Designing a nanobody against a Mannheimia SH3 domain-containing protein

This site posed a problem of mixed chemistry: a binder had to cover greasy side chains, accommodate charged ones among them, and find partners for exposed backbone groups. The target was an SH3 domain-containing protein from Mannheimia, possibly just one domain of it. Nothing was measured in the lab: the structures were predicted, and each effect was judged by the prediction model's interface score.

Target sequence: MKLKITVDHKGEGAFPLFKQGSKIHLGKECDRYPNWFSCEIAGYTTYVPRHFVAQGKLLCDYNPTELAVKKDEIVNLIELCYGWAIVERDKDVGWLPCDILISNI

Starting nanobody: QVQLQESGGGSVQAGGSLTLSCAASGYTLSYRTMGWFRQAPGKENEGVAAISYLGSLITYADSVKGRFTISRDNAKDTVYLRMNSLKPEDTAIYYCASWYSYDLEVERVDYWGQGTQVTVSS

Structure prediction before any mutation:
Amino acid sequence: MKLKITVDHKGEGAFPLFKQGSKIHLGKECDRYPNWFSCEIAGYTTYVPRHFVAQGKLLCDYNPTELAVKKDEIVNLIELCYGWAIVERDKDVGWLPCDILISNI
Amino acid sequence: QVQLQESGGGSVQAGGSLTLSCAASGYTLSYRTMGWFRQAPGKENEGVAAISYLGSLITYADSVKGRFTISRDNAKDTVYLRMNSLKPEDTAIYYCASWYSYDLEVERVDYWGQGTQVTVSS
């Protein structure tokens, strides 16, 4: 599915790929994005979807890095997760909030 | 290098069931869509089913909808295709495939398995 960007997004964070089974400490739920929790993992502070974590460990591989995009760029949808999407643009993969994405017919 | 190995193919009577498995090795499946394509003799390669890395997006070809179920186990780097109510028209070589986008399109596939034969007799 091709999606169009509706507003510039700078993208924040440059994170490594965190592997399934990595130790992770959950903090508080994000006010703006329900089901996203602050966390500490491998010396980084970021956010993680609630269903990615059980018993203090990651249940799947996770890279929270956001994609930097400009308005009207086209991206390919990979995944949807609690109001965010994983998207692809020319081999670059990253997260974007769904509220800046529209279907590109 | 990603390697995809299918298993579970074989012969079955119409109305029967089979489950295909595809084990990935040599690379992580992180953020990759996994799926199944098939090619019957003299026919075009067609998409059968696809599942996103987290399972939030699942697609089926109309011809298999309601009969086939795709799933994945990321802990085992394995994707499954449970095929119920099999018809002679389902006879084909089934290929496991891996790519990034959700779309079930042959042109978007990055990695192919070797294929496994499924034969459904009357």

Numbering runs sequentially along each chain, with no antibody scheme. All mutations were in the nanobody, and each round was built on and compared with the best design so far.

Round 1 tried Y31R in CDR1, which was predicted to be strongly deleterious. The tyrosine had hydrogen-bonded to the backbone of target N63 and rested against target N63, I86 and V93. With arginine, the model could not place the nanobody reliably. A flexible, charged chain was probably a poor substitute for a ring on this partly greasy patch.

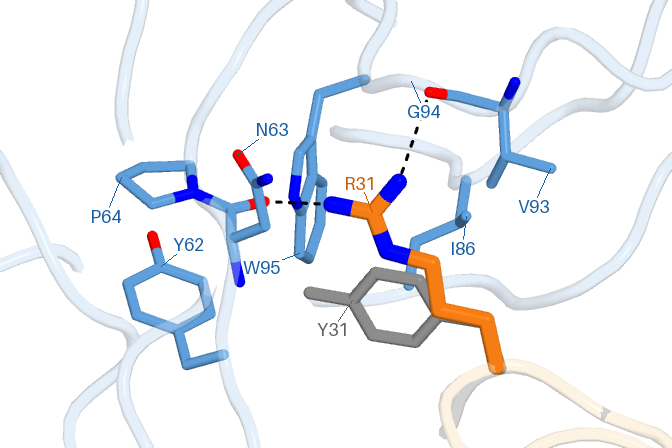
Y31R near target N63, I86 and V93, with the old side chain gray, the new one orange and target residues blue. Only one of the repeated predictions is pictured each time, with dashes for its possible hydrogen bonds; some don't hold up in repeat predictions, and the text doesn't count them.

In round 2, Y102R in CDR3 was inferior by the score. The tyrosine's backbone had paired with that of target L77. Arginine lay against target M1 and lost that bond, suggesting that a side chain could matter through how it positioned the main chain.

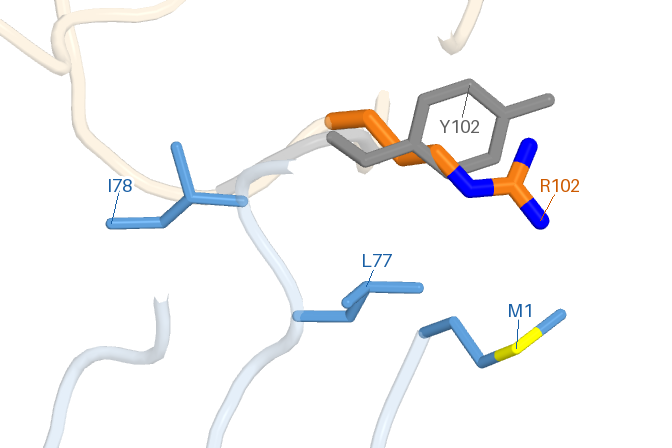
Y102R beside target M1, L77 and I78.

Round 3 made L57I in CDR2, and the prediction was deleterious. Leucine had touched target L77 and E79, whereas isoleucine reached only L77, although binder Y102 gained a bond to the backbone of target M1. The two isomers are similarly greasy, so shape was the likely cause.

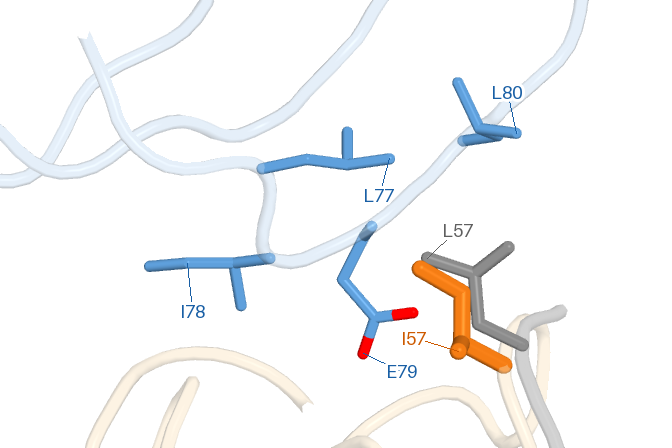
L57I with target L77, E79 and L80.

S101H in CDR3, round 4, also came out inferior by the score. Serine had only grazed target N76, L77 and I78, and the histidine variant had no dependable pose. The ring may have been too bulky so near the target strand.

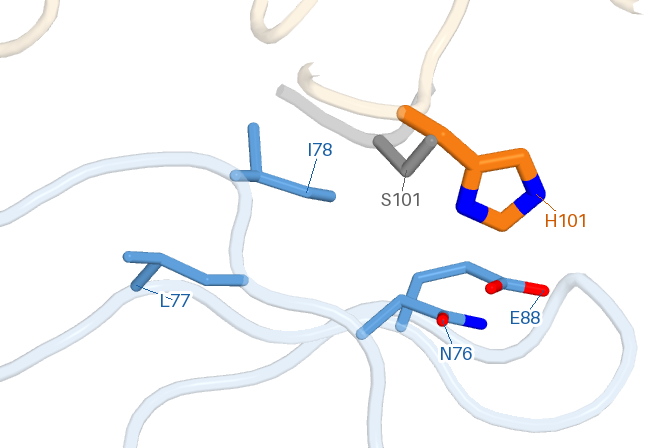
S101H next to target N76, L77, I78 and E88.

Round 5 combined S30R + D103N, with a strongly deleterious predicted effect. In CDR1, S30 had hydrogen-bonded to target D61, and in CDR3, D103 had bonded to the backbone of target M1. Arginine might seem a natural partner for an aspartate, but no trustworthy complex emerged. Neither mutation could be blamed individually.

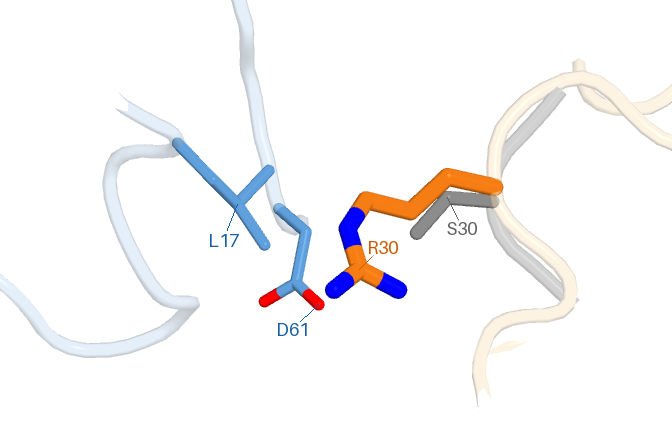
S30R near target L17 and D61.

Round 6 paired Y102F + V106E in CDR3 and was superior by the score. Phenylalanine kept the backbone bond to target L77, added one to target M1 and leaned on target I78. Position 106 had no lasting target contact before or after. Elsewhere, binder Y31 gained a hydrogen bond to target W95 and binder L54 reached target C81, while binder D103 lost its bond to target M1. Closer backbone pairing was a plausible explanation, but the mutations were not tested apart. Both were carried forward.

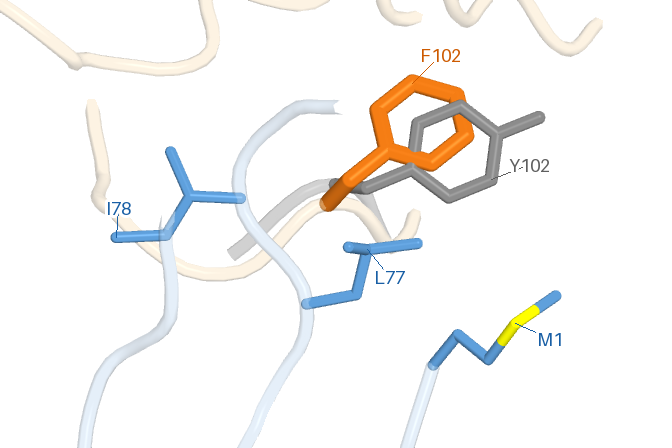
Y102F against target M1, L77 and I78.

R108N in CDR3, round 7, was predicted to be neutral and was not kept. The arginine had sat near target K2, another positive charge, and its starting salt bridge to target E88 was already absent. Asparagine merely brushed target K91. Removing the apparent repulsion brought no benefit, so it was probably minor.

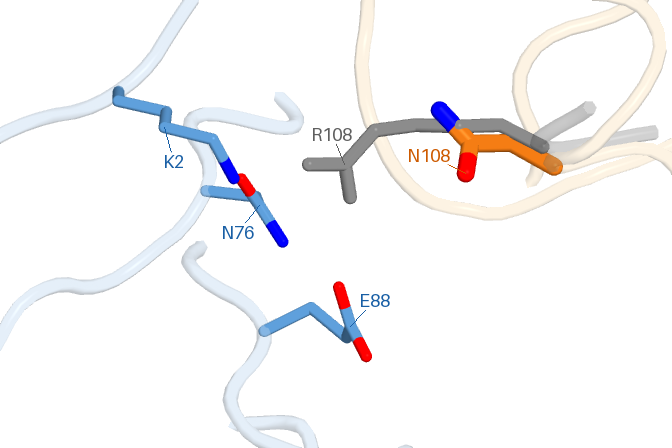
R108N with target K2, N76 and E88.

Round 8 tried L54Y + S101H, which was inferior by the score. In CDR2, L54 had nestled against target F52, E79 and C81, with a backbone bond to E79. Tyrosine lost C81 but added target C60, I86 and a bond to the backbone of target D61. Histidine touched target N76, as serine had. The added contacts did not explain the decline, and since S101H had already been unfavorable alone, the effect of L54Y remained unknown.

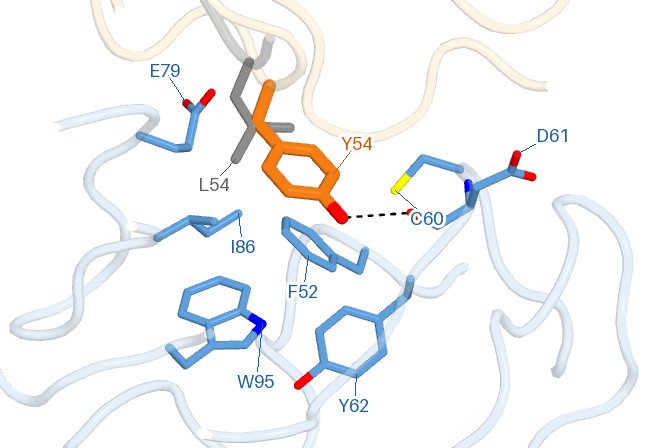
L54Y among target F52, C60, D61, E79 and I86.

In round 9, F102I left the score essentially unchanged, and phenylalanine stayed. Isoleucine retained the backbone bond to target L77 but gave up target M1 and I78, while binder D103 regained its bond to M1. A ring therefore seemed dispensable here. Of the residues tried, only the unfavorable arginine had lost the pairing with target L77.

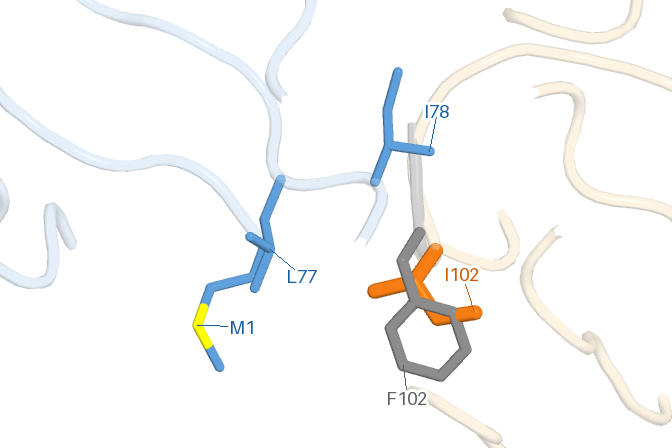
F102I beside target M1, L77 and I78.

Round 10 introduced S52E in CDR2, and the result was far inferior by the score. The serine had hydrogen-bonded to target E79, and the variant could not be docked with confidence. Glutamate probably brought both excess bulk and a repelling charge to where a small donor had fitted.

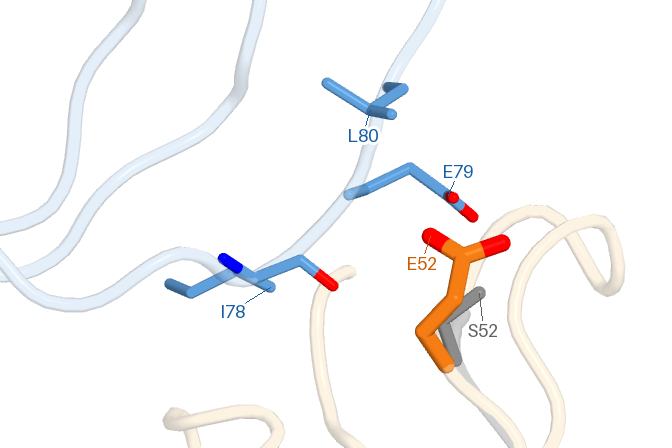
S52E laid onto the earlier design's pose, near target I78, E79 and L80.

A strongly deleterious effect was predicted for S56D in CDR2, round 11. Serine had bonded to both target E79 and the backbone of target L80. Aspartate made neither bond and put its negative charge close to E79, the likely source of the penalty. Binder Y53 gained contact with target C60, while binder Y31 lost its bond to target W95.

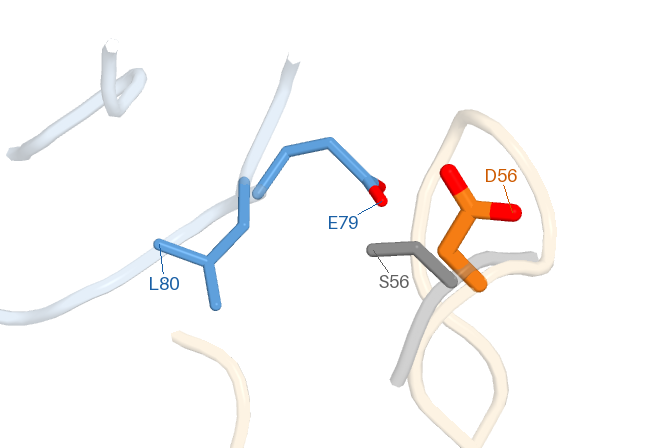
S56D next to target E79 and L80.

Round 12 tested S52D, which was far inferior by the score. The serine that had bonded to target E79 was gone, and the pose became uncertain. Shortening the acid did not help, presumably because aspartate, like glutamate, could not donate a hydrogen bond to a carboxylate.

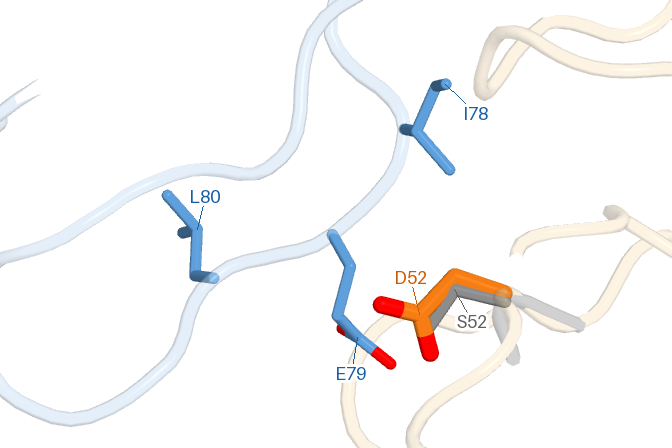
S52D laid onto the earlier design's pose, by target I78, E79 and L80.

G55D in CDR2, round 13, was predicted to be deleterious. Glycine had bonded to target E79 through its backbone, whereas aspartate hardly met that residue. Binder S56 picked up a backbone bond to E79, but binder Y31 lost target W95 and binder L54 lost target C81. The loop may have needed glycine's flexibility, or suffered from another acid nearby.

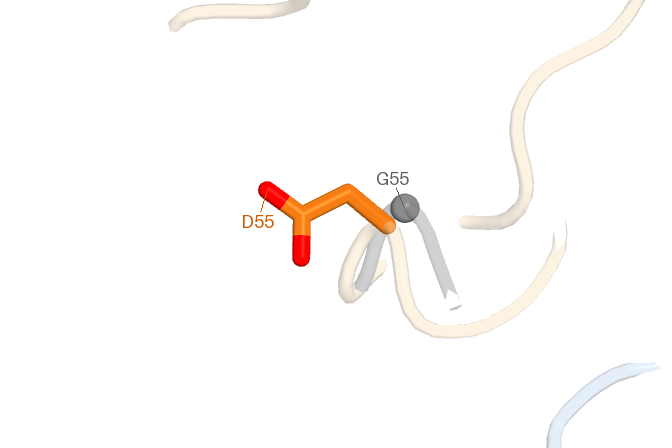
G55D, with no target residue close enough to be drawn.

Round 14 made Y53W in CDR2, a change predicted to be beneficial. Tyrosine had hydrogen-bonded to the backbone of target D61. Tryptophan instead lay across target F52, C60 and I86 and bonded to target E79 through its backbone. Binder S30 switched from the side chain of target D61 to its backbone, and binder Y31 lost its bond to target W95. Covering this nonpolar patch with a larger ring apparently outweighed the lost bonds, and W53 was carried forward.

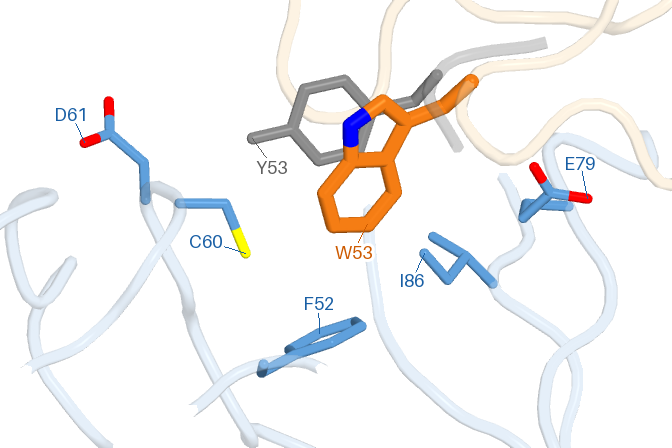
Y53W among target F52, C60, D61, E79 and I86.

In round 15, S101T was superior by the score. Serine had rested on target N76, and threonine reached target E88 as well, although binder Y100 lost contact with target I78. Taken with the histidine result, this suggested room for a methyl group but not comfortably for a ring. T101 joined the best design so far.

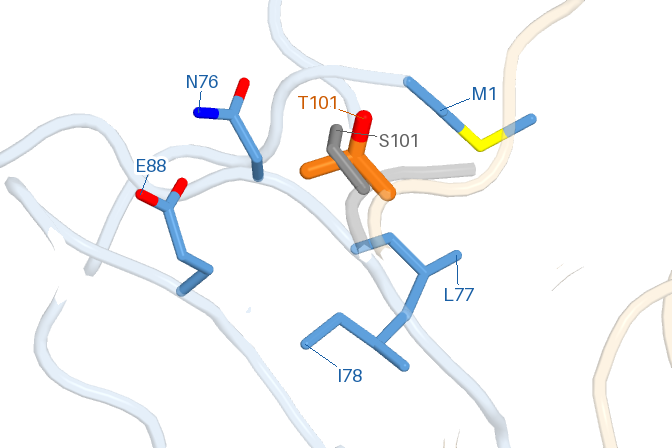
S101T with target N76, L77, I78 and E88.

Round 16 tried L57Y, which was far inferior by the score. Leucine had by then settled against target L77 and L80. Tyrosine kept both and added target M1, and binder S30, G55 and Y100 also gained contacts. These gains did not account for the drop, though with the isoleucine result it suggested a spot suited to leucine's particular shape.

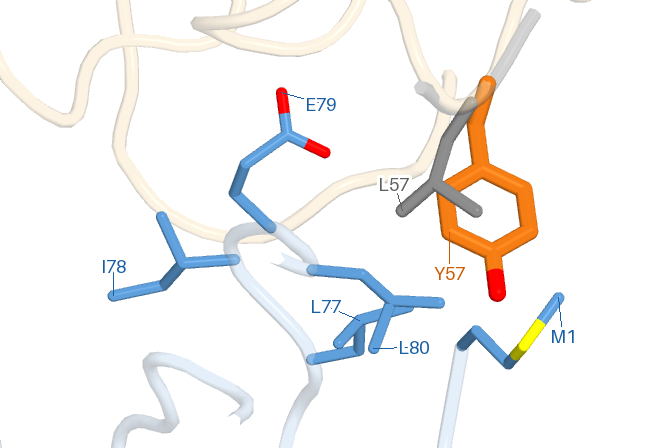
L57Y beside target M1, L77 and L80.

For S52F in round 17, the prediction was strongly deleterious. Phenylalanine removed the hydroxyl that had bonded to target E79, and no reliable pose was found. Because this replacement was uncharged, repulsion alone could not explain the sensitivity of position 52. Small size, hydrogen-bond donation or both were probably needed.

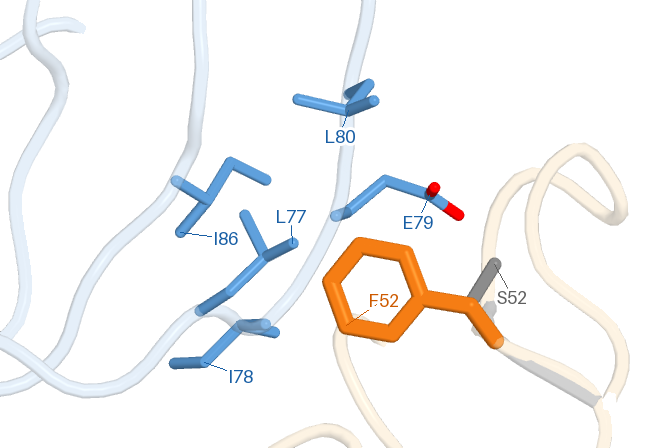
S52F laid onto the earlier design's pose, near target L77, I78, E79 and L80.

L54R, in round 18, was far inferior by the score. Arginine kept leucine's contacts with target F52 and E79, including the backbone bond, but lost target C81 and formed no salt bridge. Binder G55 gained a backbone bond to target E79, while binder S30 lost its bond to target D61. The position seemed to favor a nonpolar side chain despite the neighboring acid.

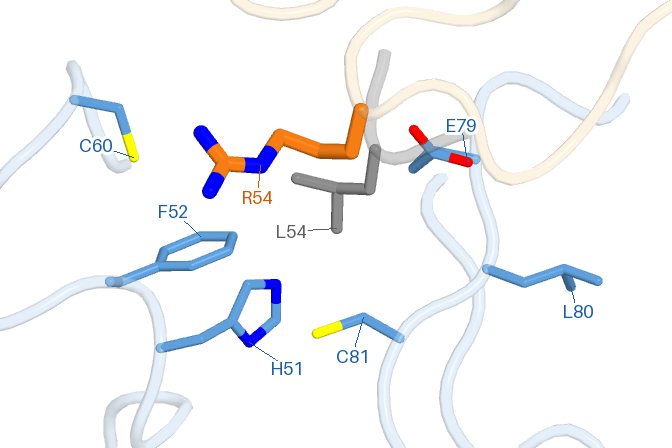
L54R among target F52, E79 and C81.

Round 19 repeated S52E, now with W53 and T101 present, and it was predicted to be strongly deleterious. Once more, replacing the serine bonded to target E79 left the model unsure of the pose. The gains elsewhere had not made an acid tolerable here.

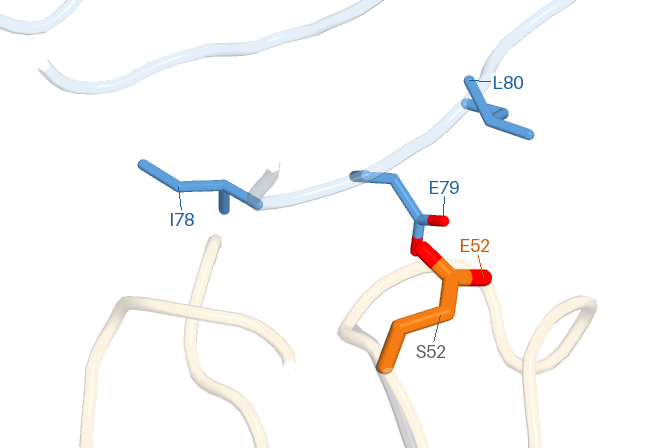
S52E laid onto the earlier design's pose, beside target I78, E79 and L80.

The best design overall was that of round 15, carrying Y53W + S101T + Y102F + V106E. It was far superior to the start by the score, and its interface was predicted with confidence.

Final nanobody: QVQLQESGGGSVQAGGSLTLSCAASGYTLSYRTMGWFRQAPGKENEGVAAISWLGSLITYADSVKGRFTISRDNAKDTVYLRMNSLKPEDTAIYYCASWYTFDLEEERVDYWGQGTQVTVSS

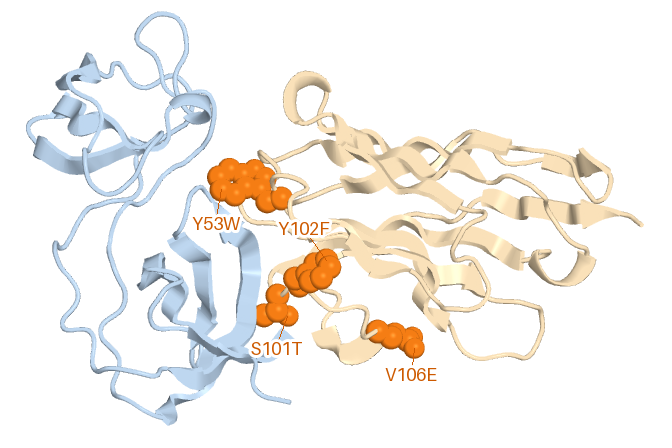
The whole final complex, with the target pale blue, the binder pale orange and side chains that differ from the start as orange spheres.

The predictions favored a binder that surrounded target E79 with neutral hydrogen-bond donors from CDR2: serines at 52 and 56 and the backbone at 53 and 54, with glycine kept at 55. Around this core they favored nonpolar side chains, with binder W53 on target F52, C60 and I86, binder L54 on target F52 and C81, and binder L57 on target L77 and L80. In CDR1, Y31 covered target I86 and V93, while the hydroxyl-bearing T28 and S30 bonded to target D61. In CDR3, the predictions preferred a small threonine at 101 and accepted phenylalanine or isoleucine at 102, paired with the backbone of target L77.

They disfavored acids at binder positions 52, 55 and 56, arginine at 31, 54 and 102, rings at 52, 57 and 101, and even isoleucine at 57. Extra contacts alone were no guide to a better predicted interface.